# Designing a minibinder for a Haloarchaeobius halobacterial output domain-containing protein

Target sequence: MTIGSTTGGDTGRQQEYETKFEYEGDESVATSIAFAVAQVTEQEAMELEPLGSFVDCEALDALVKSAEPSLSVSFLYEGCRIFVSGNGSVEITRV

Starting binder: EKEKEELIKILAIIIRFLLKNPKAEISLDLVRELIESGEFEEVVEEIKEKYGDEAVEKVKELKKLVEEEE

Computed backbone of the complex, before any changes:
Amino acid sequence: MTIGSTTGGDTGRQQEYETKFEYEGDESVATSIAFAVAQVTEQEAMELEPLGSFVDCEALDALVKSAEPSLSVSFLYEGCRIFVSGNGSVEITRV
Amino acid sequence: EKEKEELIKILAIIIRFLLKNPKAEISLDLVRELIESGEFEEVVEEIKEKYGDEAVEKVKELKKLVEEEE
């Protein structure tokens, strides 16, 4: 419950809102990203388009498992830009 | 060293992203290193064997992008 309602004060400043997390390997990267986007956009995960419609989820898992920090991808998903690094860092920005 | 086999895996990841979403932005540093290493043609042949001609076309497009940035 916590952070979603944080001090955000999001009205009128959504472009500056940014969320970062480190992927830990408990679930697929796609699941972690979908969960985070749902929180950022204040939606239920069920309401989102499947991430697999926008990226190859196997490739996304392979990217994170590569452990290559110079390898990164950025793409749009559900009104957010998603940045994923080979070291497991994920950054979400509303656009 | 994990040279060629790892480079192929990394390039395959890049290609799969681009095939699914052509507007994805992907780092090209490793593609540049592959071209400069002189192993590009050998890696391209393995990509063709494992992923088909469409993947090879994407790899060649990546090469053009790298060359244009220089």
């Amino acid at each position: 419950m916590t952070i979603g309602s944080t001090t955000g004060g999001d009205t009128g400043r959504q472009q500056e809102y940014e969320t970062k997390f480190e992927y830990e390997g408990d679930e697929s990267v796609a699941t972690s990203i979908a969960f985070a986007v749902a929180q950022v956009t204040e939606q239920e995960a069920m309401e989102l388009e499947p991430l697999g419609s926008f990226v190859d989820c196997e490739a996304l898992d392979a990217l994170v498992k590569s452990a290559e920090p110079s390898l990164s991808v950025s793409f749009l998903y559900e009104g957010c830009r998603i940045f994923v690094s080979g070291n497991g860092s994920v950054e979400i920005t509303r656009v | 060293e994990k040279e060629k086999e790892e480079l192929i895996k990394i390039l395959a990841i890049i290609i799969r992203f681009l095939l699914k979403n052509p507007k994805a932005e992907i780092s090209l540093d490793l593609v540049r290193e592959l071209i400069e290493s002189g192993e590009f043609e050998e890696v391209v042949e393995e990509i063709k064997e494992k992923y088909g001609d469409e993947a090879v076309e994407k790899v060649k497009e990546l090469k053009k992008l790298v060359e244009e940035e220089e």

All structures and binding effects here are computed predictions, and none has been tested by experiment.

## Variant 1

Problem: What follows from replacing R to N at position 16, in the binder's first helix?

Solution: The variant underperforms the starting design in silico by a wide margin. R16 lies against target D56 and A59 and forms salt bridges with target D56 and E58. With N16, the binder cannot be placed reliably. Short, neutral asparagine probably cannot stand in for a long, positive side chain at this acidic patch.

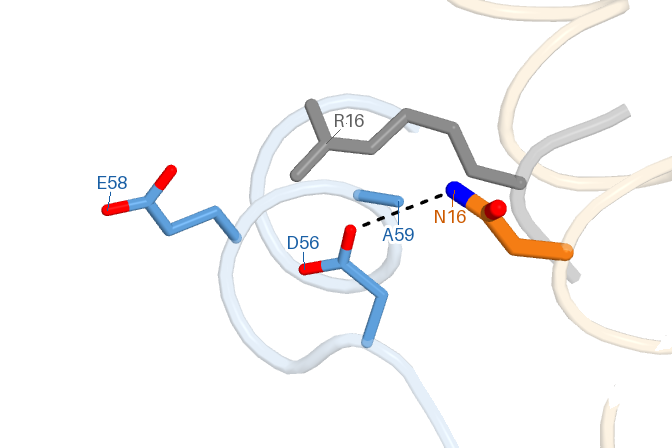
R to N at position 16, with the old side chain in gray, the new one in orange and target D56, E58 and A59 in blue. These views use one predicted model apiece and draw its polar contacts as dashes; the text counts only contacts that most of the models share.

## Variant 2

Problem: How does F to I at position 17, also in the first helix, affect the design?

Solution: The replacement is computed to be favorable and is carried into the best design so far. F17 reaches target V55, A59, L60, L63 and V73, whereas I17 rests on V55 and V73. Lost contacts alone do not explain a gain, but a compact branched side chain may fit this hydrophobic surface more comfortably than a ring.

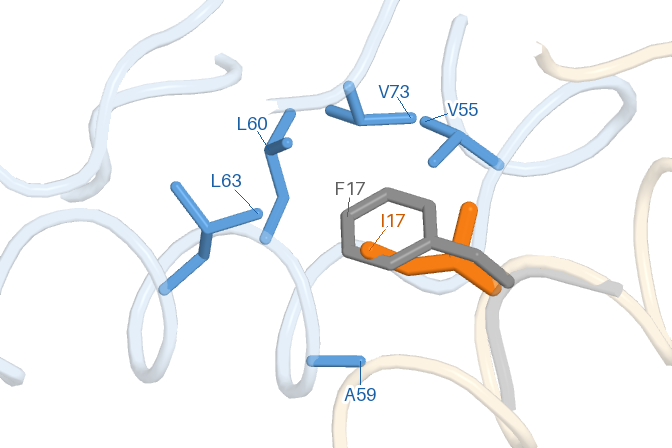
F to I at position 17, with target V55, A59, L60, L63 and V73.

## Variant 3

Problem: What is the effect of I to V at position 26, in the loop after the binder's first helix?

Solution: The variant is level with the best design so far in silico and is not kept. Both side chains meet target V73, so isoleucine's extra carbon seems dispensable. Binder E25 also gains a hydrogen bond to target S74, without evident benefit.

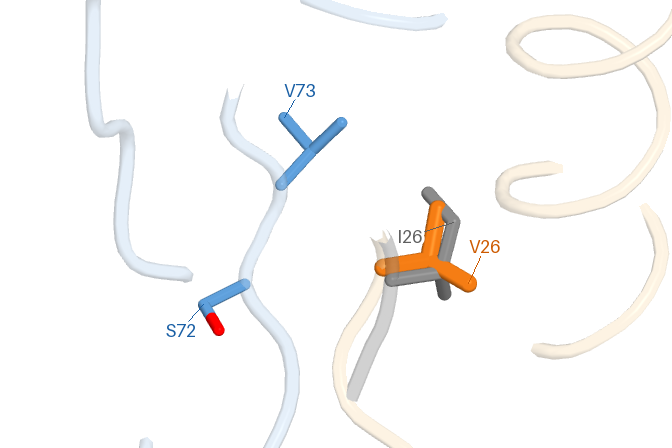
I to V at position 26, with target S72 and V73.

## Variant 4

Problem: How does K to L at position 2, near the binder's N terminus, fare?

Solution: It is computed to be neutral and is set aside. K2 forms a salt bridge with target E68, which L2 only grazes. This charge pair apparently contributes little, perhaps because the chain end is flexible.

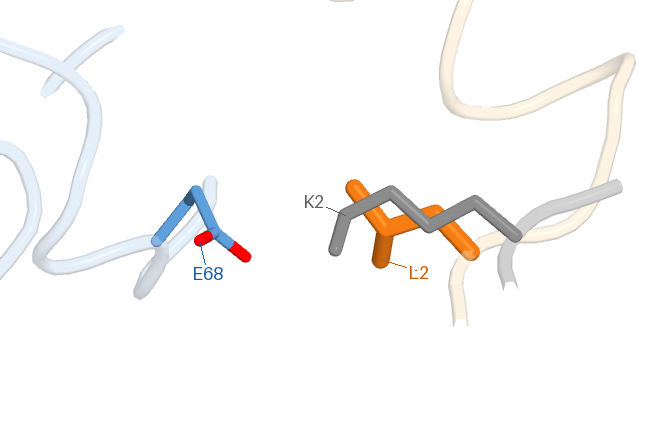
K to L at position 2, with target E68.

## Variant 5

Problem: What happens with R to N at position 16, plus N to Y at position 21 and E to T at position 25 in the following loop?

Solution: The combination is computed to be strongly unfavorable and is dropped. No dependable complex emerges. In the best design so far, R16 pairs with target D56 and E58, N21 hydrogen-bonds to the backbone of target F54, and E25 has a backbone hydrogen bond with target S74 and a salt bridge with target R81. Losing R16 could suffice, as variant 1 suggests, so the loop replacements cannot be judged.

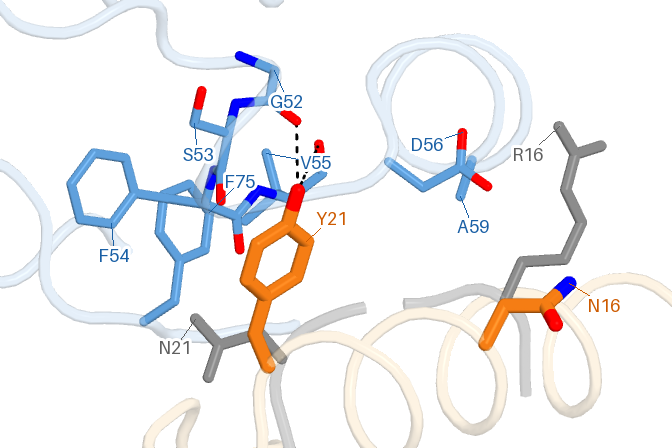
N to Y at position 21 and R to N at position 16, with target G52, S53, F54, V55, D56, A59 and F75.

## Variant 6

Problem: What comes of I to A at position 13 in the first helix, I to V at position 26, and L to I at position 30 in the second helix?

Solution: The result is essentially a tie in silico, and nothing is carried forward. A13 touches target A59 and L63 instead of A62 and L63, V26 stays on target V73, and I30 loses leucine's contacts with target E68 and L71. Binder K20 leaves target D56, but I10 gains target S66 and I17 gains target L60 and L63, which may offset the losses.

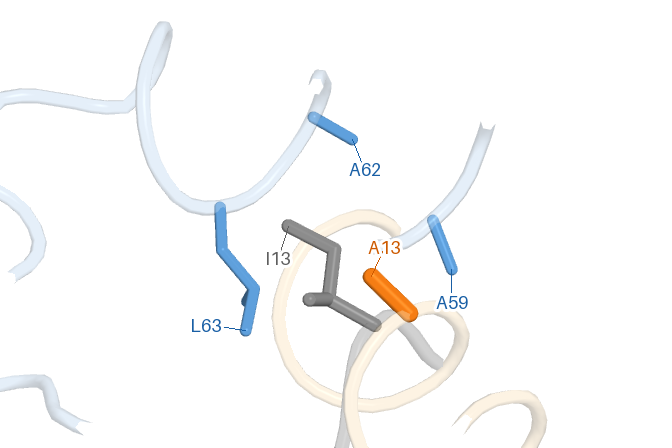
I to A at position 13, with target A59, A62 and L63.

## Variant 7

Problem: How does the binder respond to I to A at position 10 and K to D at position 20, both in the first helix, with L to W at position 30?

Solution: It heavily underperforms in silico, and the variant is discarded. A10 scarcely reaches target L71. D20 trades lysine's hydrogen bond to the target G52 backbone for one to the D56 backbone, placing negative charge near that acidic residue. W30 meets target S70 and L71, and binder S27 loses a hydrogen bond to the target S72 backbone. Repulsion and poorer hydrophobic contact are plausible causes, but no replacement is isolated.

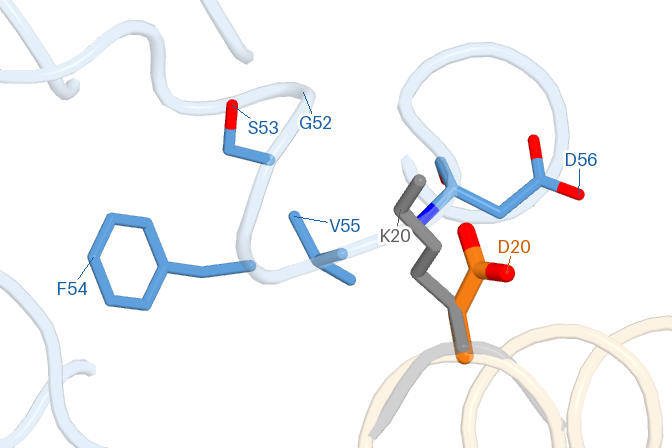
K to D at position 20, with target G52, S53, F54, V55 and D56.

## Variant 8

Problem: What does K to R at position 20 do?

Solution: The replacement is computed to make little difference, so lysine stays. R20 loses contact with target S53 but keeps the hydrogen bond to the G52 backbone and still lies along V55 and D56. Either long, positive side chain seems to suit this spot.

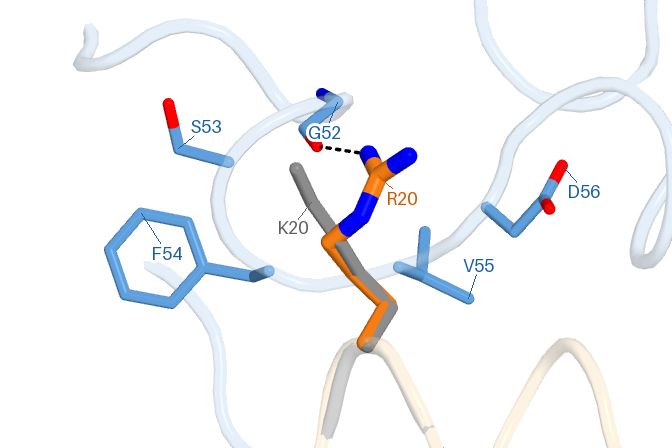
K to R at position 20, with target G52, S53, F54, V55 and D56.

## Variant 9

Problem: What results from pairing I to L at position 10 with I to V at position 26?

Solution: This variant outperforms the best design so far in silico, and both replacements are kept. L10 retains target L71 and adds E68, which binder L30 relinquishes. V26 still meets target V73. Since valine alone is neutral in variant 3, leucine is the likelier contributor, perhaps because branching farther from the backbone suits both the helix and this surface.

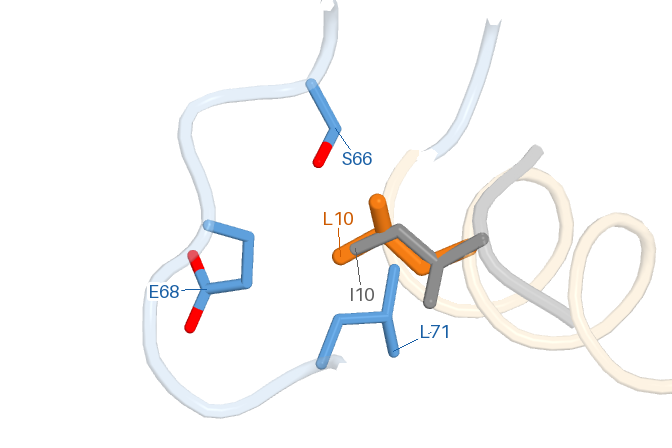
I to L at position 10, with target S66, E68 and L71.

## Variant 10

Problem: How do K to L at position 2 and I to A at position 13 fare together?

Solution: The pair is computed to be neutral and is not adopted. L2 touches target E68 without a salt bridge, and A13 meets target A59 instead of A62 and L63. Binder L10 gains target S66, while I14 leaves target L71 and K20 leaves target D56. The interface seems able to accommodate these shifts.

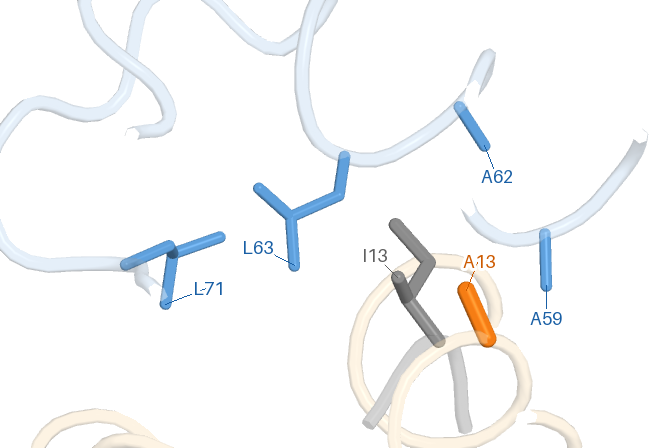
I to A at position 13, with target A59, A62, L63 and L71.

## Variant 11

Problem: What does K to L at position 2 do by itself, now that the binder carries L10 and V26?

Solution: Performance in silico is about unchanged, and K2 remains. L2 makes no lasting contact with the target, which again suggests that the salt bridge to target E68 is optional.

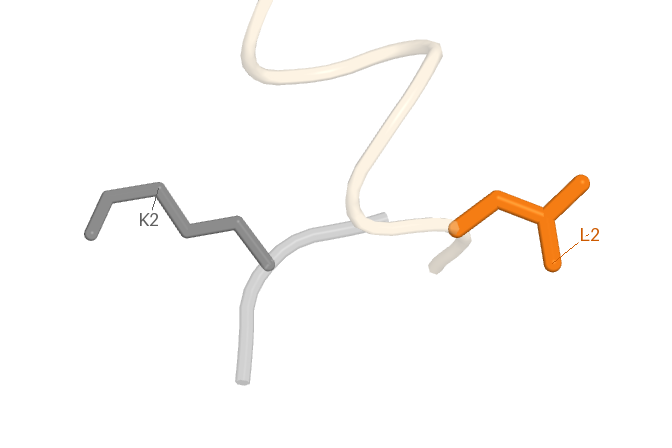
K to L at position 2, with the old binder overlaid on the new pose and no target residue near enough to draw.

## Variant 12

Problem: What is the effect of D to E at position 29, in the binder's second helix?

Solution: It is computed to be neutral and is not retained. Both residues rest against target S70, so lengthening the acidic side chain appears to offer nothing new.

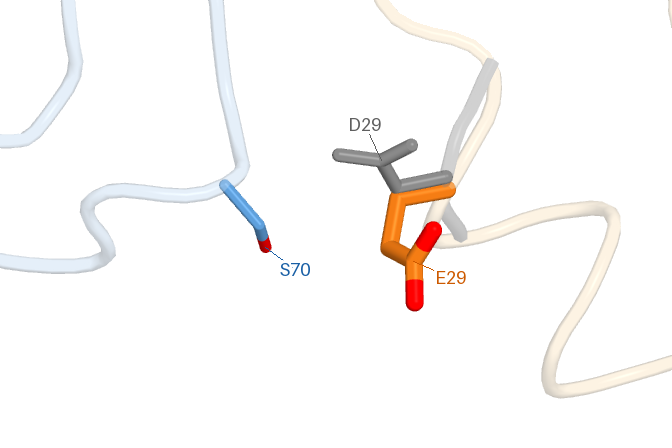
D to E at position 29, with target S70.

## Variant 13

Problem: What follows from I to F at position 17 with A to G at position 24, in the binder's loop?

Solution: The variant underperforms in silico and is dropped. F17 keeps target V55 and V73 but exchanges A59 for F75, and binder R16 also loses target A59. A24 brushes target V73, S74 and F75, while G24 brushes only S74. The result agrees with the preference for isoleucine in variant 2, though glycine may also loosen the loop.

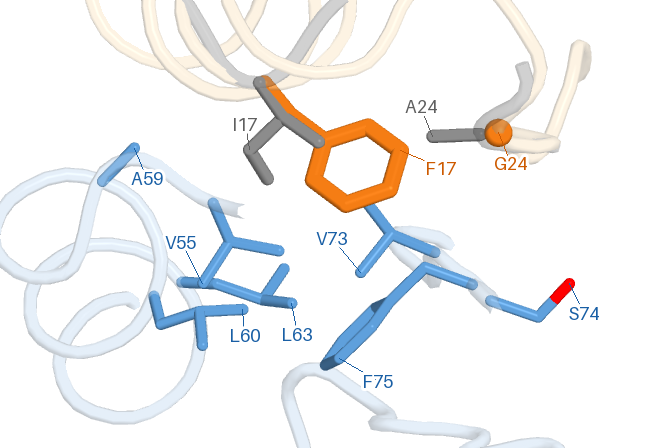
I to F at position 17 and A to G at position 24, with target V55, A59, L60, L63, V73, S74 and F75.

## Variant 14

Problem: How does the binder fare with E to S at position 1, L to I at position 7 in the first helix, and D to E at position 29?

Solution: The combination is computed to be favorable and becomes the best design so far. Positions 1 and 7 have no stable target contact before or after, and E29 meets target S70 as D29 does. The contacts do not explain the gain. E29 alone is neutral in variant 12, so the other replacements, or the combination, may act through the binder's own fold.

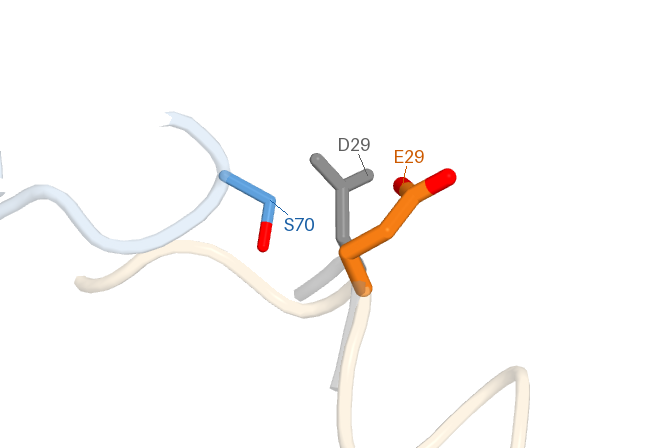
D to E at position 29, with target S70.

## Variant 15

Problem: What comes of I to F at position 13, A to V at position 24 and L to R at position 30?

Solution: Together they are computed to be very unfavorable, and none is kept. F13 touches target A59 and A62 but loses L63, V24 settles against target V73, and R30 stays on target L71. Binder I17 loses target V73, and S27 loses target L71. Added bulk may disturb the fit, and arginine may suit its hydrophobic neighbor poorly, but these effects cannot be separated.

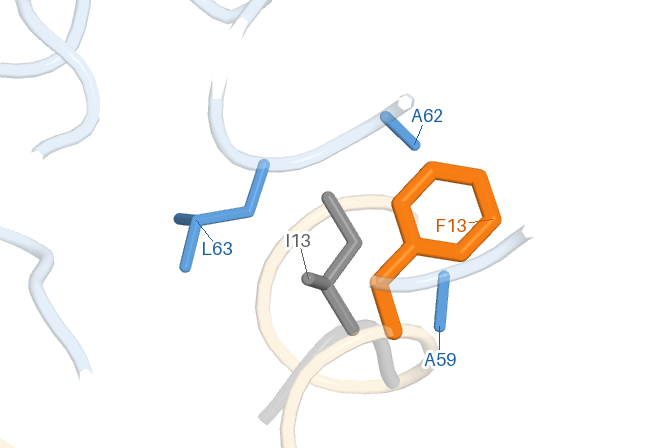
I to F at position 13, with target A59, A62 and L63.

## Variant 16

Problem: What happens when I to A at position 13 accompanies E to V at position 39, in the binder's third helix?

Solution: The variant underperforms in silico and is set aside. A13 exchanges target A62 and L63 for A59, while binder L10 gains target S66 and I17 gains target L60. Neither residue at position 39 holds a target contact. Because A13 is tolerated in variants 6 and 10, the cost may come from valine's weaker helix preference or the changed background.

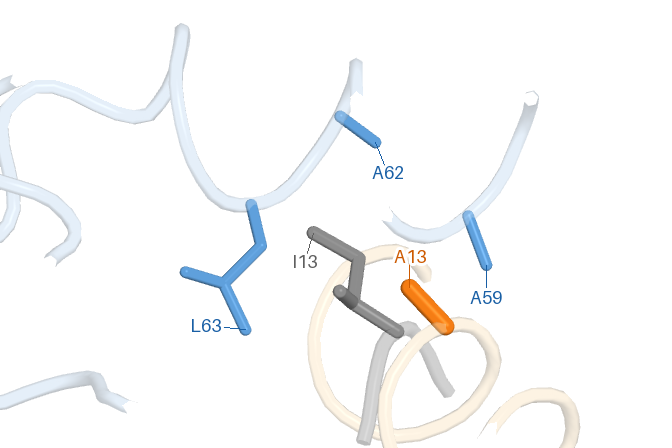
I to A at position 13, with target A59, A62 and L63.

## Variant 17

Problem: What is the effect of I to M at position 13, I to T at position 17 and E to L at position 29?

Solution: The variant underperforms severely in silico and is discarded. In the best design so far, I13 meets target A62 and L63, I17 meets target A59 and V73, and E29 meets target S70. The new binder has no trustworthy placement. Polar threonine on a hydrophobic surface is a plausible cause, though it is not tested alone.

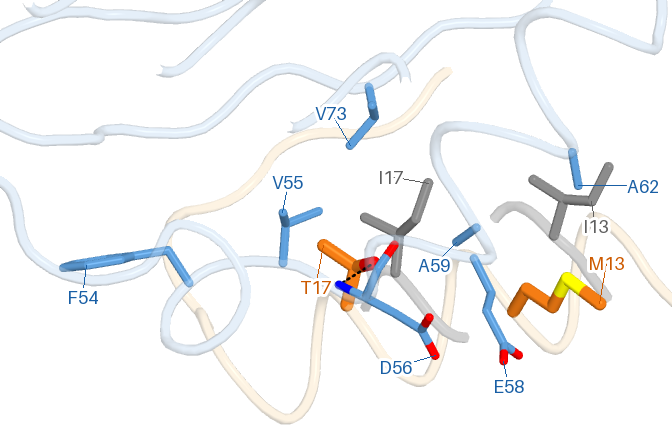
I to T at position 17 and I to M at position 13, with target F54, V55, D56, E58, A59, A62 and V73.

## What the predictions favor

The best design overall is variant 14, which far outperforms the start in silico and has a confidently modeled interface. It carries the replacements S1, I7, L10, I17, V26 and E29.

Final binder: SKEKEEIIKLLAIIIRILLKNPKAEVSLELVRELIESGEFEEVVEEIKEKYGDEAVEKVKELKKLVEEEE

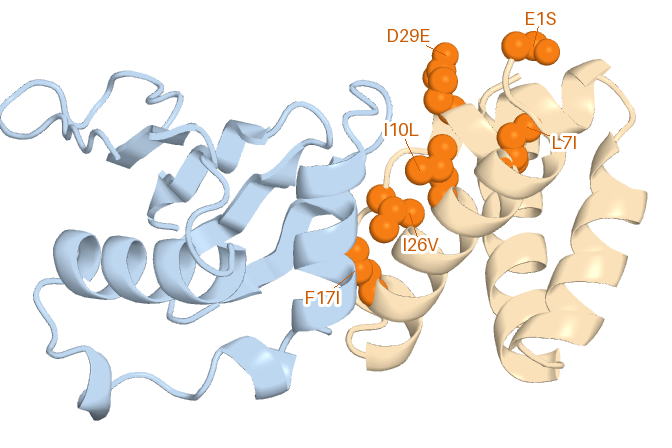
The final complex, with the target in pale blue, the binder in pale orange and side chains that differ from the start as orange spheres.

The predictions favor long, positive side chains near the target's acidic patch: binder R16 pairing with target D56 and E58, and lysine or arginine at position 20 reaching the target G52 backbone. The salt bridge from binder K2 appears dispensable.

On the target's hydrophobic surface, they favor medium-sized aliphatic residues: binder L10, I14 and L30 against target L71, I13 against target A62 and L63, I17 against target A59 and V73, and valine or isoleucine at position 26 against V73. The binder's loop adds hydrogen bonds to the target backbone, from N21 to F54, E25 to S74, and S27 to S70 and S72.

The clearest things to avoid are asparagine at position 16 and phenylalanine at position 17. Negative charge at position 20, threonine at position 17, alanine at position 10 and bulkier residues at positions 13 and 30 are also suspect, though the predictions against them come only from combined replacements.